Biochemist: The target is an EthD domain-containing protein from unclassified Betaproteobacteria: MSVSYFVRYDIAVGDLDAFLRRYREVHVPVVARWPGLRRMTMHTPLAWQDPVPVNRGKAVLMAQLEFDSEEAMNKAFASRERAEAREDFKRFMTFEGTVTHQAMKSEEVWP

The starting binder is a nanobody: QVQLQESGGGLVQAGGSLRLSCAASGTISSIDDMGWYRQAPGKEREFVATISSSGRADYADSVKGRFTISRDNAKNTVYLQMNSLKPEDTAVYYCAVIPEDPPINPYWGQGTQVTVSS

Modelled complex:
Amino acid sequence: MSVSYFVRYDIAVGDLDAFLRRYREVHVPVVARWPGLRRMTMHTPLAWQDPVPVNRGKAVLMAQLEFDSEEAMNKAFASRERAEAREDFKRFMTFEGTVTHQAMKSEEVWP
Amino acid sequence: QVQLQESGGGLVQAGGSLRLSCAASGTISSIDDMGWYRQAPGKEREFVATISSSGRADYADSVKGRFTISRDNAKNTVYLQMNSLKPEDTAVYYCAVIPEDPPINPYWGQGTQVTVSS
């Protein structure tokens, strides 16, 4: 069983491409130095058609950080490298809105 | 519920100085960081400087050596001393407060206009 740490950005961004470029080019390399980090994925909005009405989210970005275990994730949170990512967050998080963080257990249930 | 009020903006000639201040009030349980951000006409808001409760400061490259951030923890007030001002520093300056725990969004002030004439 692995764990994922999600960071969801429900924020108002005037130039989304510039925000995502800065995130990819500056913030991601800072986070990539975290000990135990196995993978980091940027999820960005996609327009889709669903014949069934659903409640649609408003996030402009959802980052997913994967670790082998809760222990590995907690070690990363205590690291100097994590503190450096928090410092970079202060530099780029200049927007109105909400940023939420959630740790989750991951289980492959199909196939 | 946090209210932020910036003051100290105005019109100044290039090479001049201004001192901004921002007092935080309302329901404040704890504050980790206070900071200044700015928005020039037609541009996105950008980072200028932050200072932690222990006094550790961080600056944007464009203002290093010219601007100094400081805070008075007893008054929940942050200051920005701006020296050697340039026309490029013209913007609305926003105060920000970043709560310590749990991680939540920065609180933003109303802004104070700084105009630097050539």

Where do they meet?

Structural biologist: The target offers a charged helical stretch from Arg86 to Arg91, a loop from Met93 to Gly97, a strand from Thr98 to His101, and a second loop at Gly14 and Asp15. Numbering is sequential along each chain, not by an antibody scheme. All structures and outcomes here are computed, not measured.

Biochemist: I'll label target residues as such; the rest are the binder's. Take tyrosine in place of Arg56, phenylalanine in place of Ile98 and glutamate in place of Pro103. Only Ile98, in CDR3, has a steady contact, against target Lys90. Does this damage binding?

Structural biologist: It does; predicted binding suffers badly. No reliable bound arrangement emerges, so contacts cannot explain why.

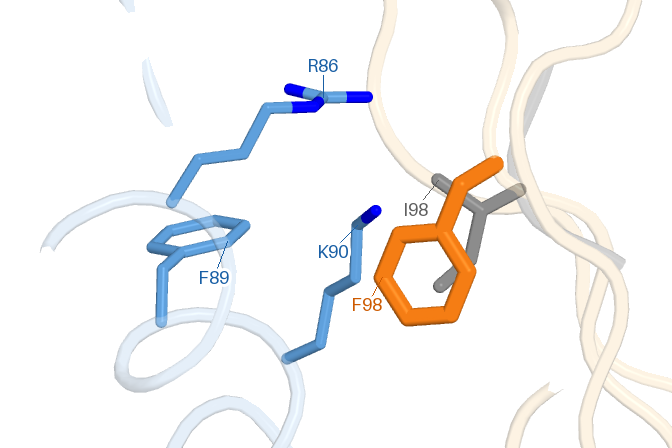
Phenylalanine in place of Ile98 near target Arg86, Phe89 and Lys90, with the old side chain gray, the new orange and the target blue. The close-ups each come from a single predicted structure, whose polar contacts are dashed; the text counts only contacts that most of the models share.

Biochemist: Consider tryptophan in place of Asp33, tyrosine in place of Asp58, glutamate in place of Ile98 and leucine in place of Asn105. The aspartates form salt bridges with target Lys90 and Arg91 respectively, and Asn105 hydrogen-bonds to the backbone of target Gly97 and Val99. Does binding change at all?

Structural biologist: Yes, it is predicted to weaken sharply, with no dependable pose. Removing both bridging carboxylates may be responsible.

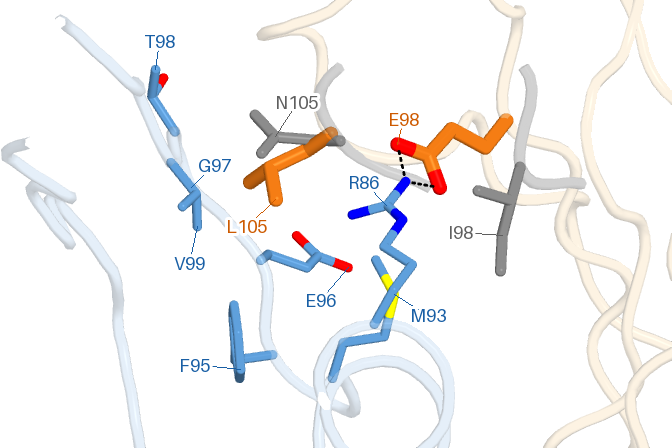
Leucine in place of Asn105 and glutamate in place of Ile98, with target Met93, Gly97 and Val99.

Biochemist: How does a variant fare with asparagine in place of Asp32, glutamate in place of Asp58, arginine in place of Tyr59 and tyrosine in place of Pro103? Asp58 and the Tyr59 backbone hold target Arg91; the others lack steady contacts.

Structural biologist: It is predicted to fare worse than the start. Glu58 keeps the bridge and Tyr103 meets target His101, while Tyr37, Ile98 and Pro106 gain target Met93. However, Arg59 only grazes target Arg91 and Trp108 leaves target Thr94 and Glu96, which may outweigh those gains.

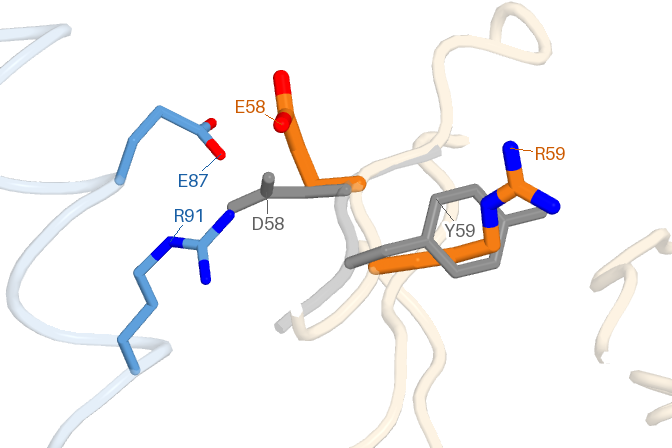
Glutamate in place of Asp58 and arginine in place of Tyr59, with target Glu87 and Arg91.

Biochemist: Assess whether aspartate in place of Ser52, glycine in place of Asp101 and glutamate in place of Pro103 damage binding. None of the originals touches the target steadily.

Structural biologist: They don't; predicted binding improves, making this the incumbent, the design we build on. The new residues lack steady contacts too. The packing gained on target Met93 and lost by Trp108 matches the previous variant, so contacts don't explain the improvement. Adding glycine and removing proline might let CDR3 settle differently.

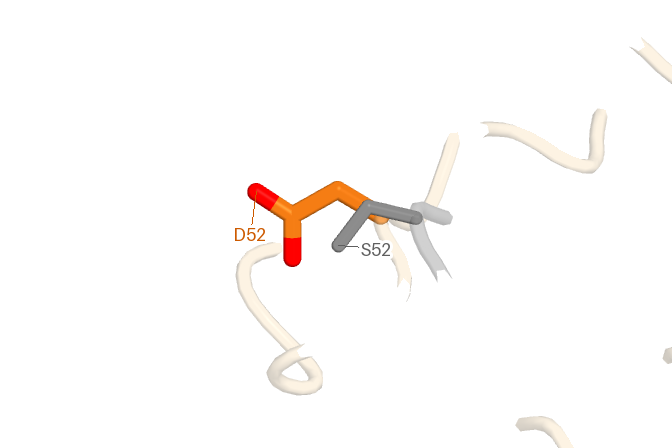
Aspartate in place of Ser52, with no target residue close enough to draw.

Biochemist: Now take arginine in place of Asp32, tryptophan in place of Thr50, glutamate in place of Asp58 and proline in place of Ile104. In the incumbent, Asp32 and Asp58 bridge to target Arg86 and Arg91, Thr50 grazes target Lys90, and Ile104 rests on target Phe89. Any effect?

Structural biologist: Yes, modelled binding weakens greatly. Trp50 lies against target Glu87 and Lys90, Pro104 meets target His101, and Glu58 keeps its bridge. But Arg32 faces target Arg86, probably turning attraction into repulsion, and Tyr59 loses its backbone hydrogen bond.

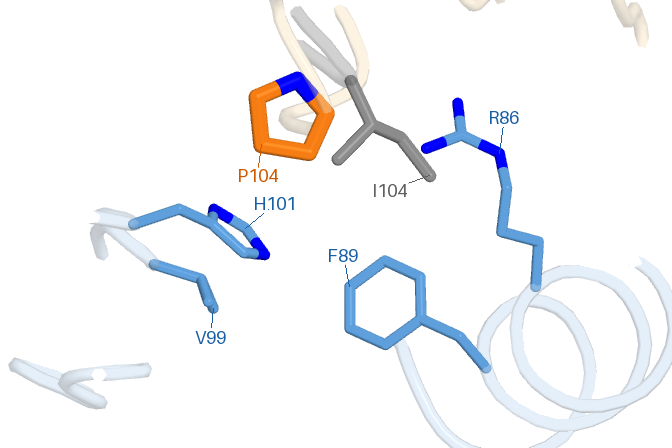
Proline in place of Ile104, with target Phe89, Val99 and His101.

Biochemist: How about tyrosine in place of Arg56, phenylalanine in place of Ile98, and arginine in place of both Pro99 and Asn105? Arg56 skims target Glu87 and Ile98 sits against target Met93; the others currently lack steady partners.

Structural biologist: It fares better in the prediction and becomes the incumbent. Tyr56 leans on target Glu87, and Phe98 spans target Lys90 and Met93, whose long side chains plausibly suit a ring. The arginines make little or no contact, but Glu100 gains a bridge to target Arg86, and Pro102 a backbone hydrogen bond with target His101. The same aromatic substitutions were in the first variant, so any benefit seems to depend on context.

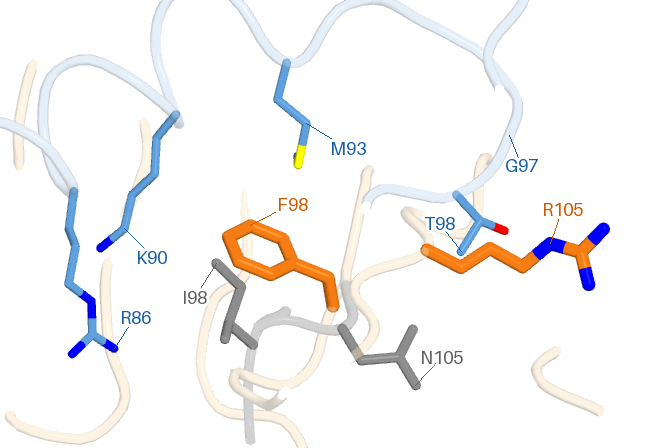
Phenylalanine in place of Ile98 and arginine in place of Asn105, with target Lys90, Met93, Gly97 and Thr98.

Biochemist: Is binding damaged by proline in place of Tyr59, aspartate in place of Pro102, leucine in place of Glu103 and tyrosine in place of Ile104? Tyr59 bonds to target Arg91, Glu103 touches target Thr98, and Pro102 and Ile104 pair backbones with target His101 and Val99.

Structural biologist: It is; predicted binding suffers heavily. Pro59 keeps its bond and Tyr104 still contacts target Phe89, but Asp102 disengages and Leu103 moves to target Arg86 and Lys90. Losing both backbone pairings with the strand is the likely cost.

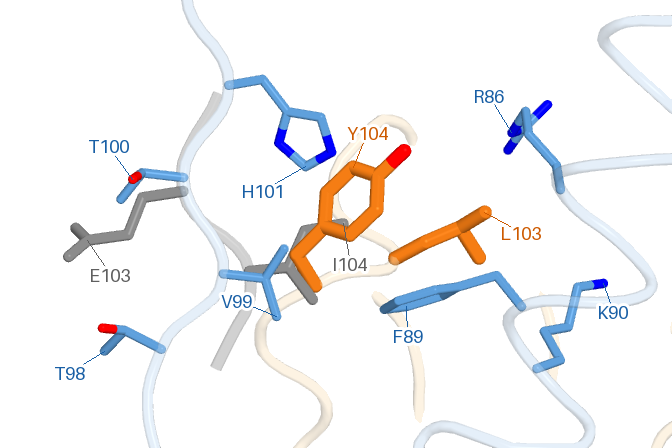
Tyrosine in place of Ile104 and leucine in place of Glu103, with target Arg86, Phe89, Val99 and His101.

Biochemist: Do glutamate in place of Asp58, tyrosine in place of Phe98 and tryptophan in place of Pro106 do anything? Asp58 bridges to target Arg91, Phe98 covers target Lys90 and Met93, and Pro106 nestles against target Met93 and Phe95.

Structural biologist: Yes, they greatly weaken predicted binding. The bridge survives, but Tyr98 loses target Met93, and Trp106 trades target Phe95 for target Phe89. This nonpolar patch may accommodate extra bulk or a hydroxyl poorly.

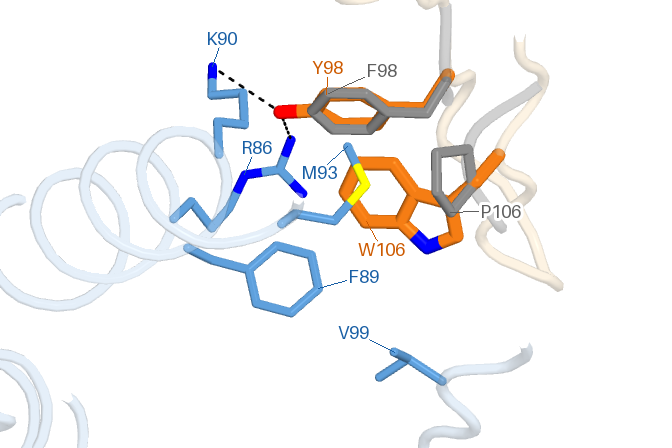
Tryptophan in place of Pro106 and tyrosine in place of Phe98 near target Phe89, Lys90 and Met93, with the old binder overlaid on the new pose.

Biochemist: How does the binder fare with valine in place of Thr50, serine in place of Asp58, aspartate in place of Tyr59 and glutamine in place of Arg105? Thr50 contacts target Lys90, Asp58 and Tyr59 hold target Arg91, and Arg105 brushes target Gly97 and Thr98.

Structural biologist: Far worse, by prediction. Gln105 hydrogen-bonds to target Gly97 and Asp59 keeps the backbone bond, but Val50 hardly reaches target Lys90. Ser58 offers target Arg91 only a neutral hydrogen bond, probably a poor exchange for a salt bridge.

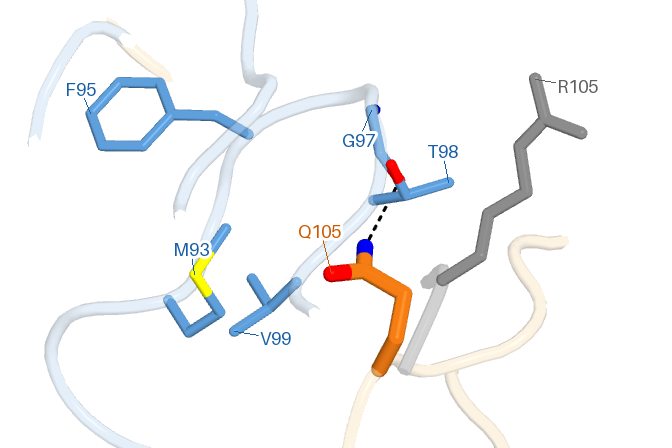
Glutamine in place of Arg105, with target Gly97 and Thr98.

Biochemist: Assess tyrosine in place of Thr50, lysine in place of Asp58, and leucine in place of both Pro102 and Glu103. The originals contact target Lys90, Arg91, His101 and Thr98 respectively. Does binding suffer?

Structural biologist: It does, severely, in the prediction. The binder cannot be placed with confidence, so repulsion between Lys58 and target Arg91 is only a suspicion.

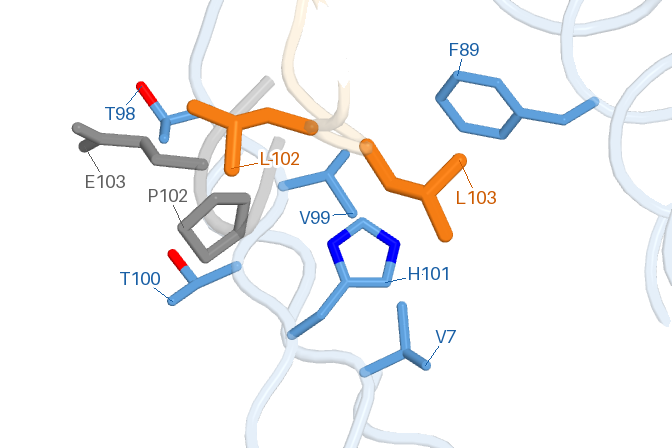
Leucine in place of Glu103 and Pro102 near target Thr98 and His101, with the variant overlaid on the earlier pose.

Biochemist: Does anything change with aspartate in place of Tyr56, tyrosine in place of Asp58 and arginine in place of Ile104? Tyr56 touches target Glu87, Asp58 pairs with target Arg91, and Ile104 lies against target Phe89 and His101.

Structural biologist: Yes, expected binding is much weaker. Asp56 disengages, and Tyr58 meets target Glu87 but forms no bridge. Arg104 gives up nonpolar packing and sits near target Arg86 and Lys90, which probably repel it.

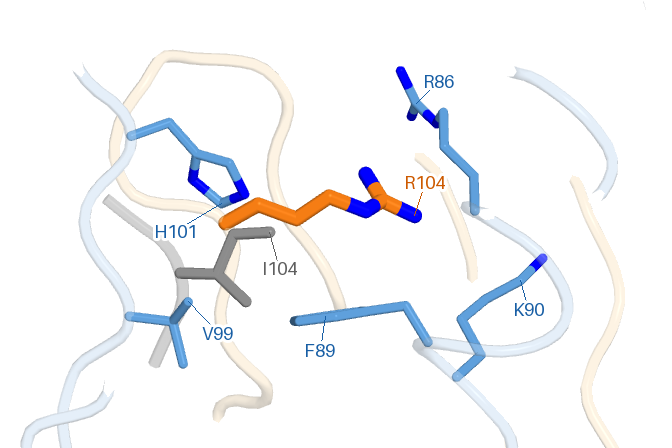
Arginine in place of Ile104, with target Arg86, Phe89 and Lys90.

Biochemist: How do threonine in place of Pro102, glycine in place of Glu103 and leucine in place of Pro106 compare with the incumbent? The first two originals hold the target strand, and Pro106 touches target Met93 and Phe95.

Structural biologist: They are predicted to fare far worse. Thr102 and Gly103 merely brush target His101, and Leu106 keeps only target Met93. Removing two prolines while adding glycine may loosen CDR3 too much.

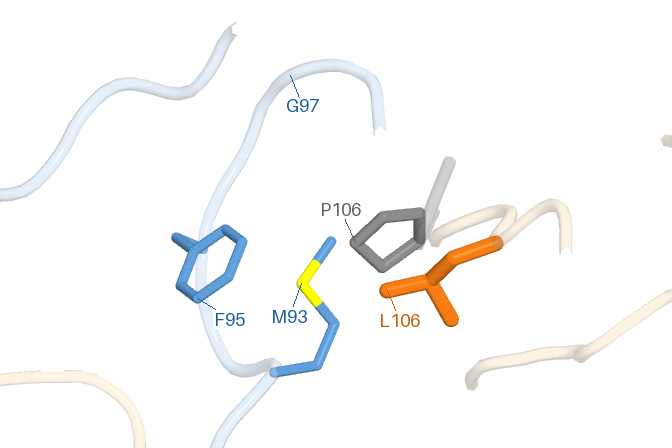
Leucine in place of Pro106, with target Met93, Phe95 and Gly97.

Biochemist: Take tryptophan in place of Asp58, aspartate in place of Phe98, tyrosine in place of Glu100 and histidine in place of Ile104. The original acids bridge to target Arg91 and Arg86, while Phe98 and Ile104 cover target Met93 and Phe89. Is binding harmed?

Structural biologist: It is; computed binding drops steeply, without a trustworthy pose. Removing two bridging charges while making two nonpolar residues polar could explain that.

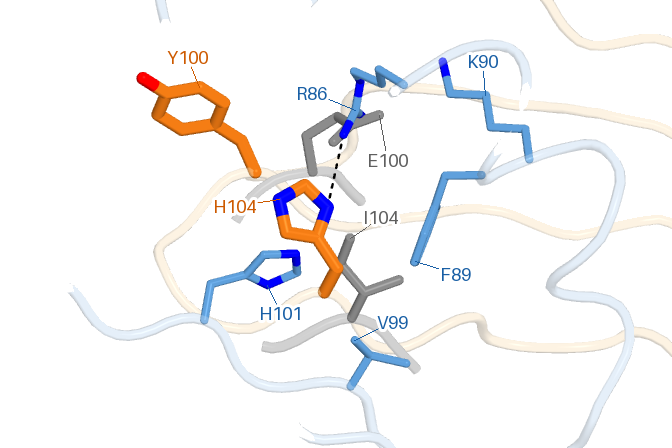
Histidine in place of Ile104 and tyrosine in place of Glu100, with target Arg86, Phe89 and His101.

Biochemist: Do asparagine in place of Phe98, arginine in place of Gly101, alanine in place of Pro102 and glutamine in place of Arg105 affect binding? Phe98 spans target Lys90 and Met93, Pro102 bonds to target His101, and the others skim the strand region.

Structural biologist: Yes, they weaken it greatly in the model. The Arg101 backbone bonds to target Arg86 and Gln105 touches target Gly97. That apparently cannot compensate for Asn98 and Ala102 disengaging and Glu100 losing its bridge.

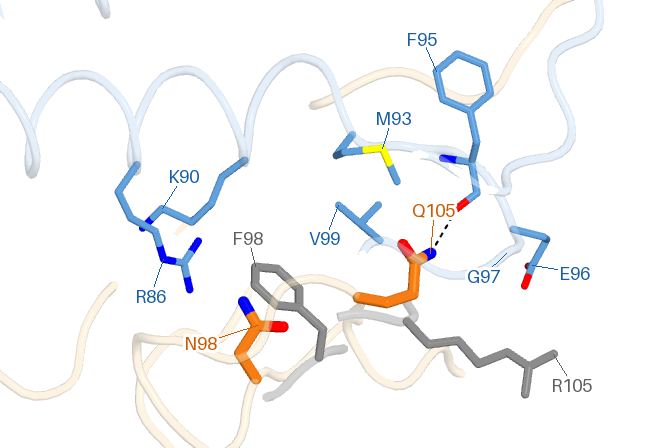
Glutamine in place of Arg105 and asparagine in place of Phe98, with target Lys90, Met93 and Gly97.

Biochemist: How does tyrosine in place of each of Thr50, Asp52 and Glu100 fare? Thr50 rests on target Lys90, Asp52 grazes it, and Glu100 bridges to target Arg86.

Structural biologist: Far worse, as modelled. Tyr50 still meets target Lys90 and Tyr52 brushes it, but Asp33 and Phe98 lose their packing there, suggesting crowding. Tyr100 lies against target Arg86 without the charge pairing.

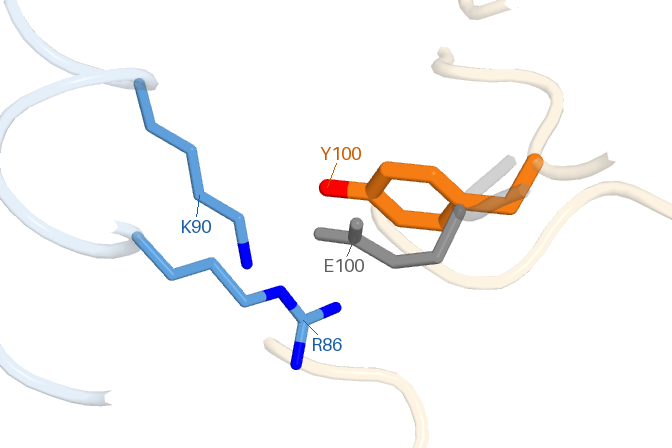
Tyrosine in place of Glu100, with target Arg86 and Lys90.

Biochemist: Assess threonine in place of Asp52, isoleucine in place of Tyr56, methionine in place of Pro102 and alanine in place of Arg105. Tyr56 and Pro102 engage target Glu87 and His101; the others make glancing contacts. Any damage?

Structural biologist: Yes, predicted binding suffers greatly. Thr52 and Ile56 have no steady partner, Ala105 touches only lightly, and Met102 leaves the strand to graze target Arg86. That arginine pairs with Asp32 and Asp33 instead of Glu100, suggesting a shifted fit.

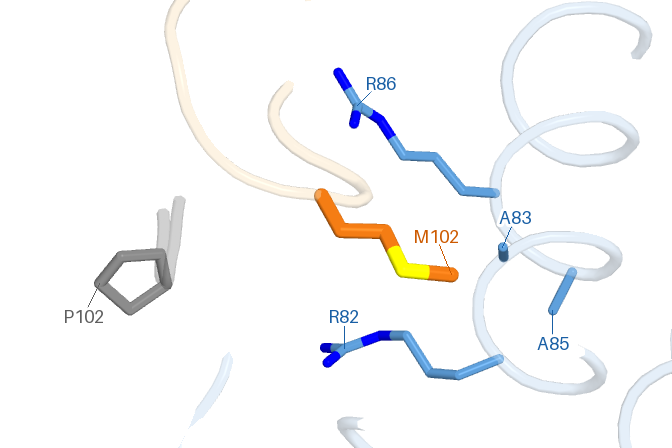
Methionine in place of Pro102 near target Arg82 and Arg86, with the old binder overlaid on the new pose.

Biochemist: Do serine in place of Asp33, asparagine in place of Tyr59 and arginine in place of Pro102 make a difference? Asp33 bridges to target Lys90; the others bond through their backbones to target Arg91 and His101.

Structural biologist: Yes, computed binding is far weaker. Asn59 keeps its bond, but Ser33 reduces the salt bridge to a hydrogen bond and Arg102 loses the strand. Either may matter, even though Asp32 now bridges to target Lys90.

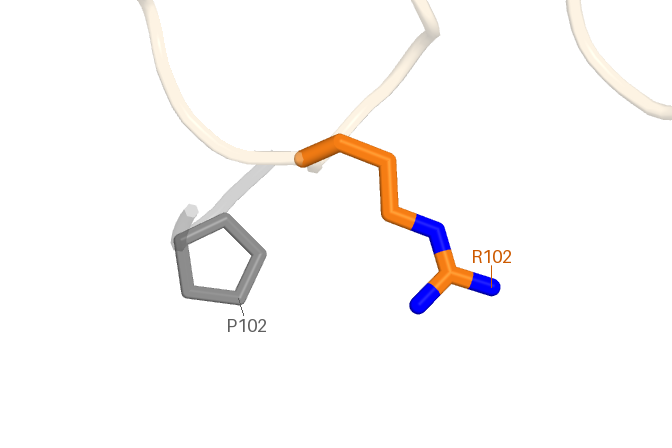
Arginine in place of Pro102, with the old binder overlaid on the new pose and no target residue close enough to draw.

Biochemist: Which design is best overall?

Structural biologist: The incumbent: QVQLQESGGGLVQAGGSLRLSCAASGTISSIDDMGWYRQAPGKEREFVATIDSSGYADYADSVKGRFTISRDNAKNTVYLQMNSLKPEDTAVYYCAVFREGPEIRPYWGQGTQVTVSS

It carries Asp52, Gly101 and Glu103 from one variant, and Tyr56, Phe98, Arg99 and Arg105 from another. Its predicted binding is far better than the start's, with moderate confidence in the interface.

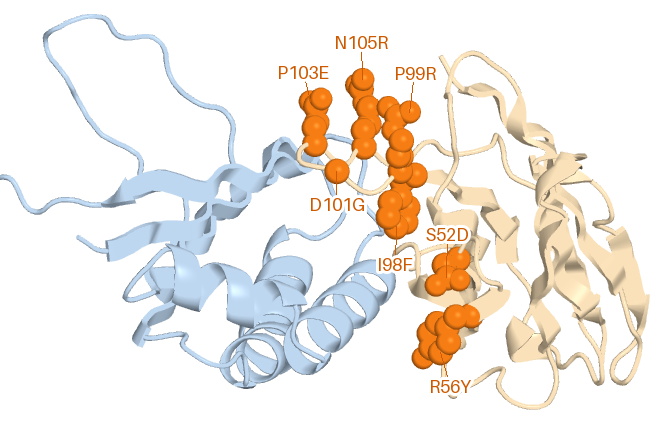
The whole complex, target pale blue and binder pale orange, with side chains differing from the start as orange spheres.

Biochemist: What does this target want from a binder?

Structural biologist: Substitutions always come in groups here, so individual roles are inferred. The predictions favor acids facing the helix: Asp33 for target Lys90, Asp58 for target Arg91 and Glu100 for target Arg86, with the Tyr56 ring against target Glu87. They favor nonpolar Phe98, Ile104 and Pro106 over target Phe89, Met93 and Phe95, and a CDR3 shape that lets Pro102 and Ile104 pair with the strand's backbone. Framework residues Tyr37, Glu44, Arg45, Phe47 and Trp108 complete the interface, though no variant tests them. The predictions disfavor positive charges at binder positions 32, 58 and 104, bulky rings at 50 and 106, polar side chains at 98, and replacing Pro102.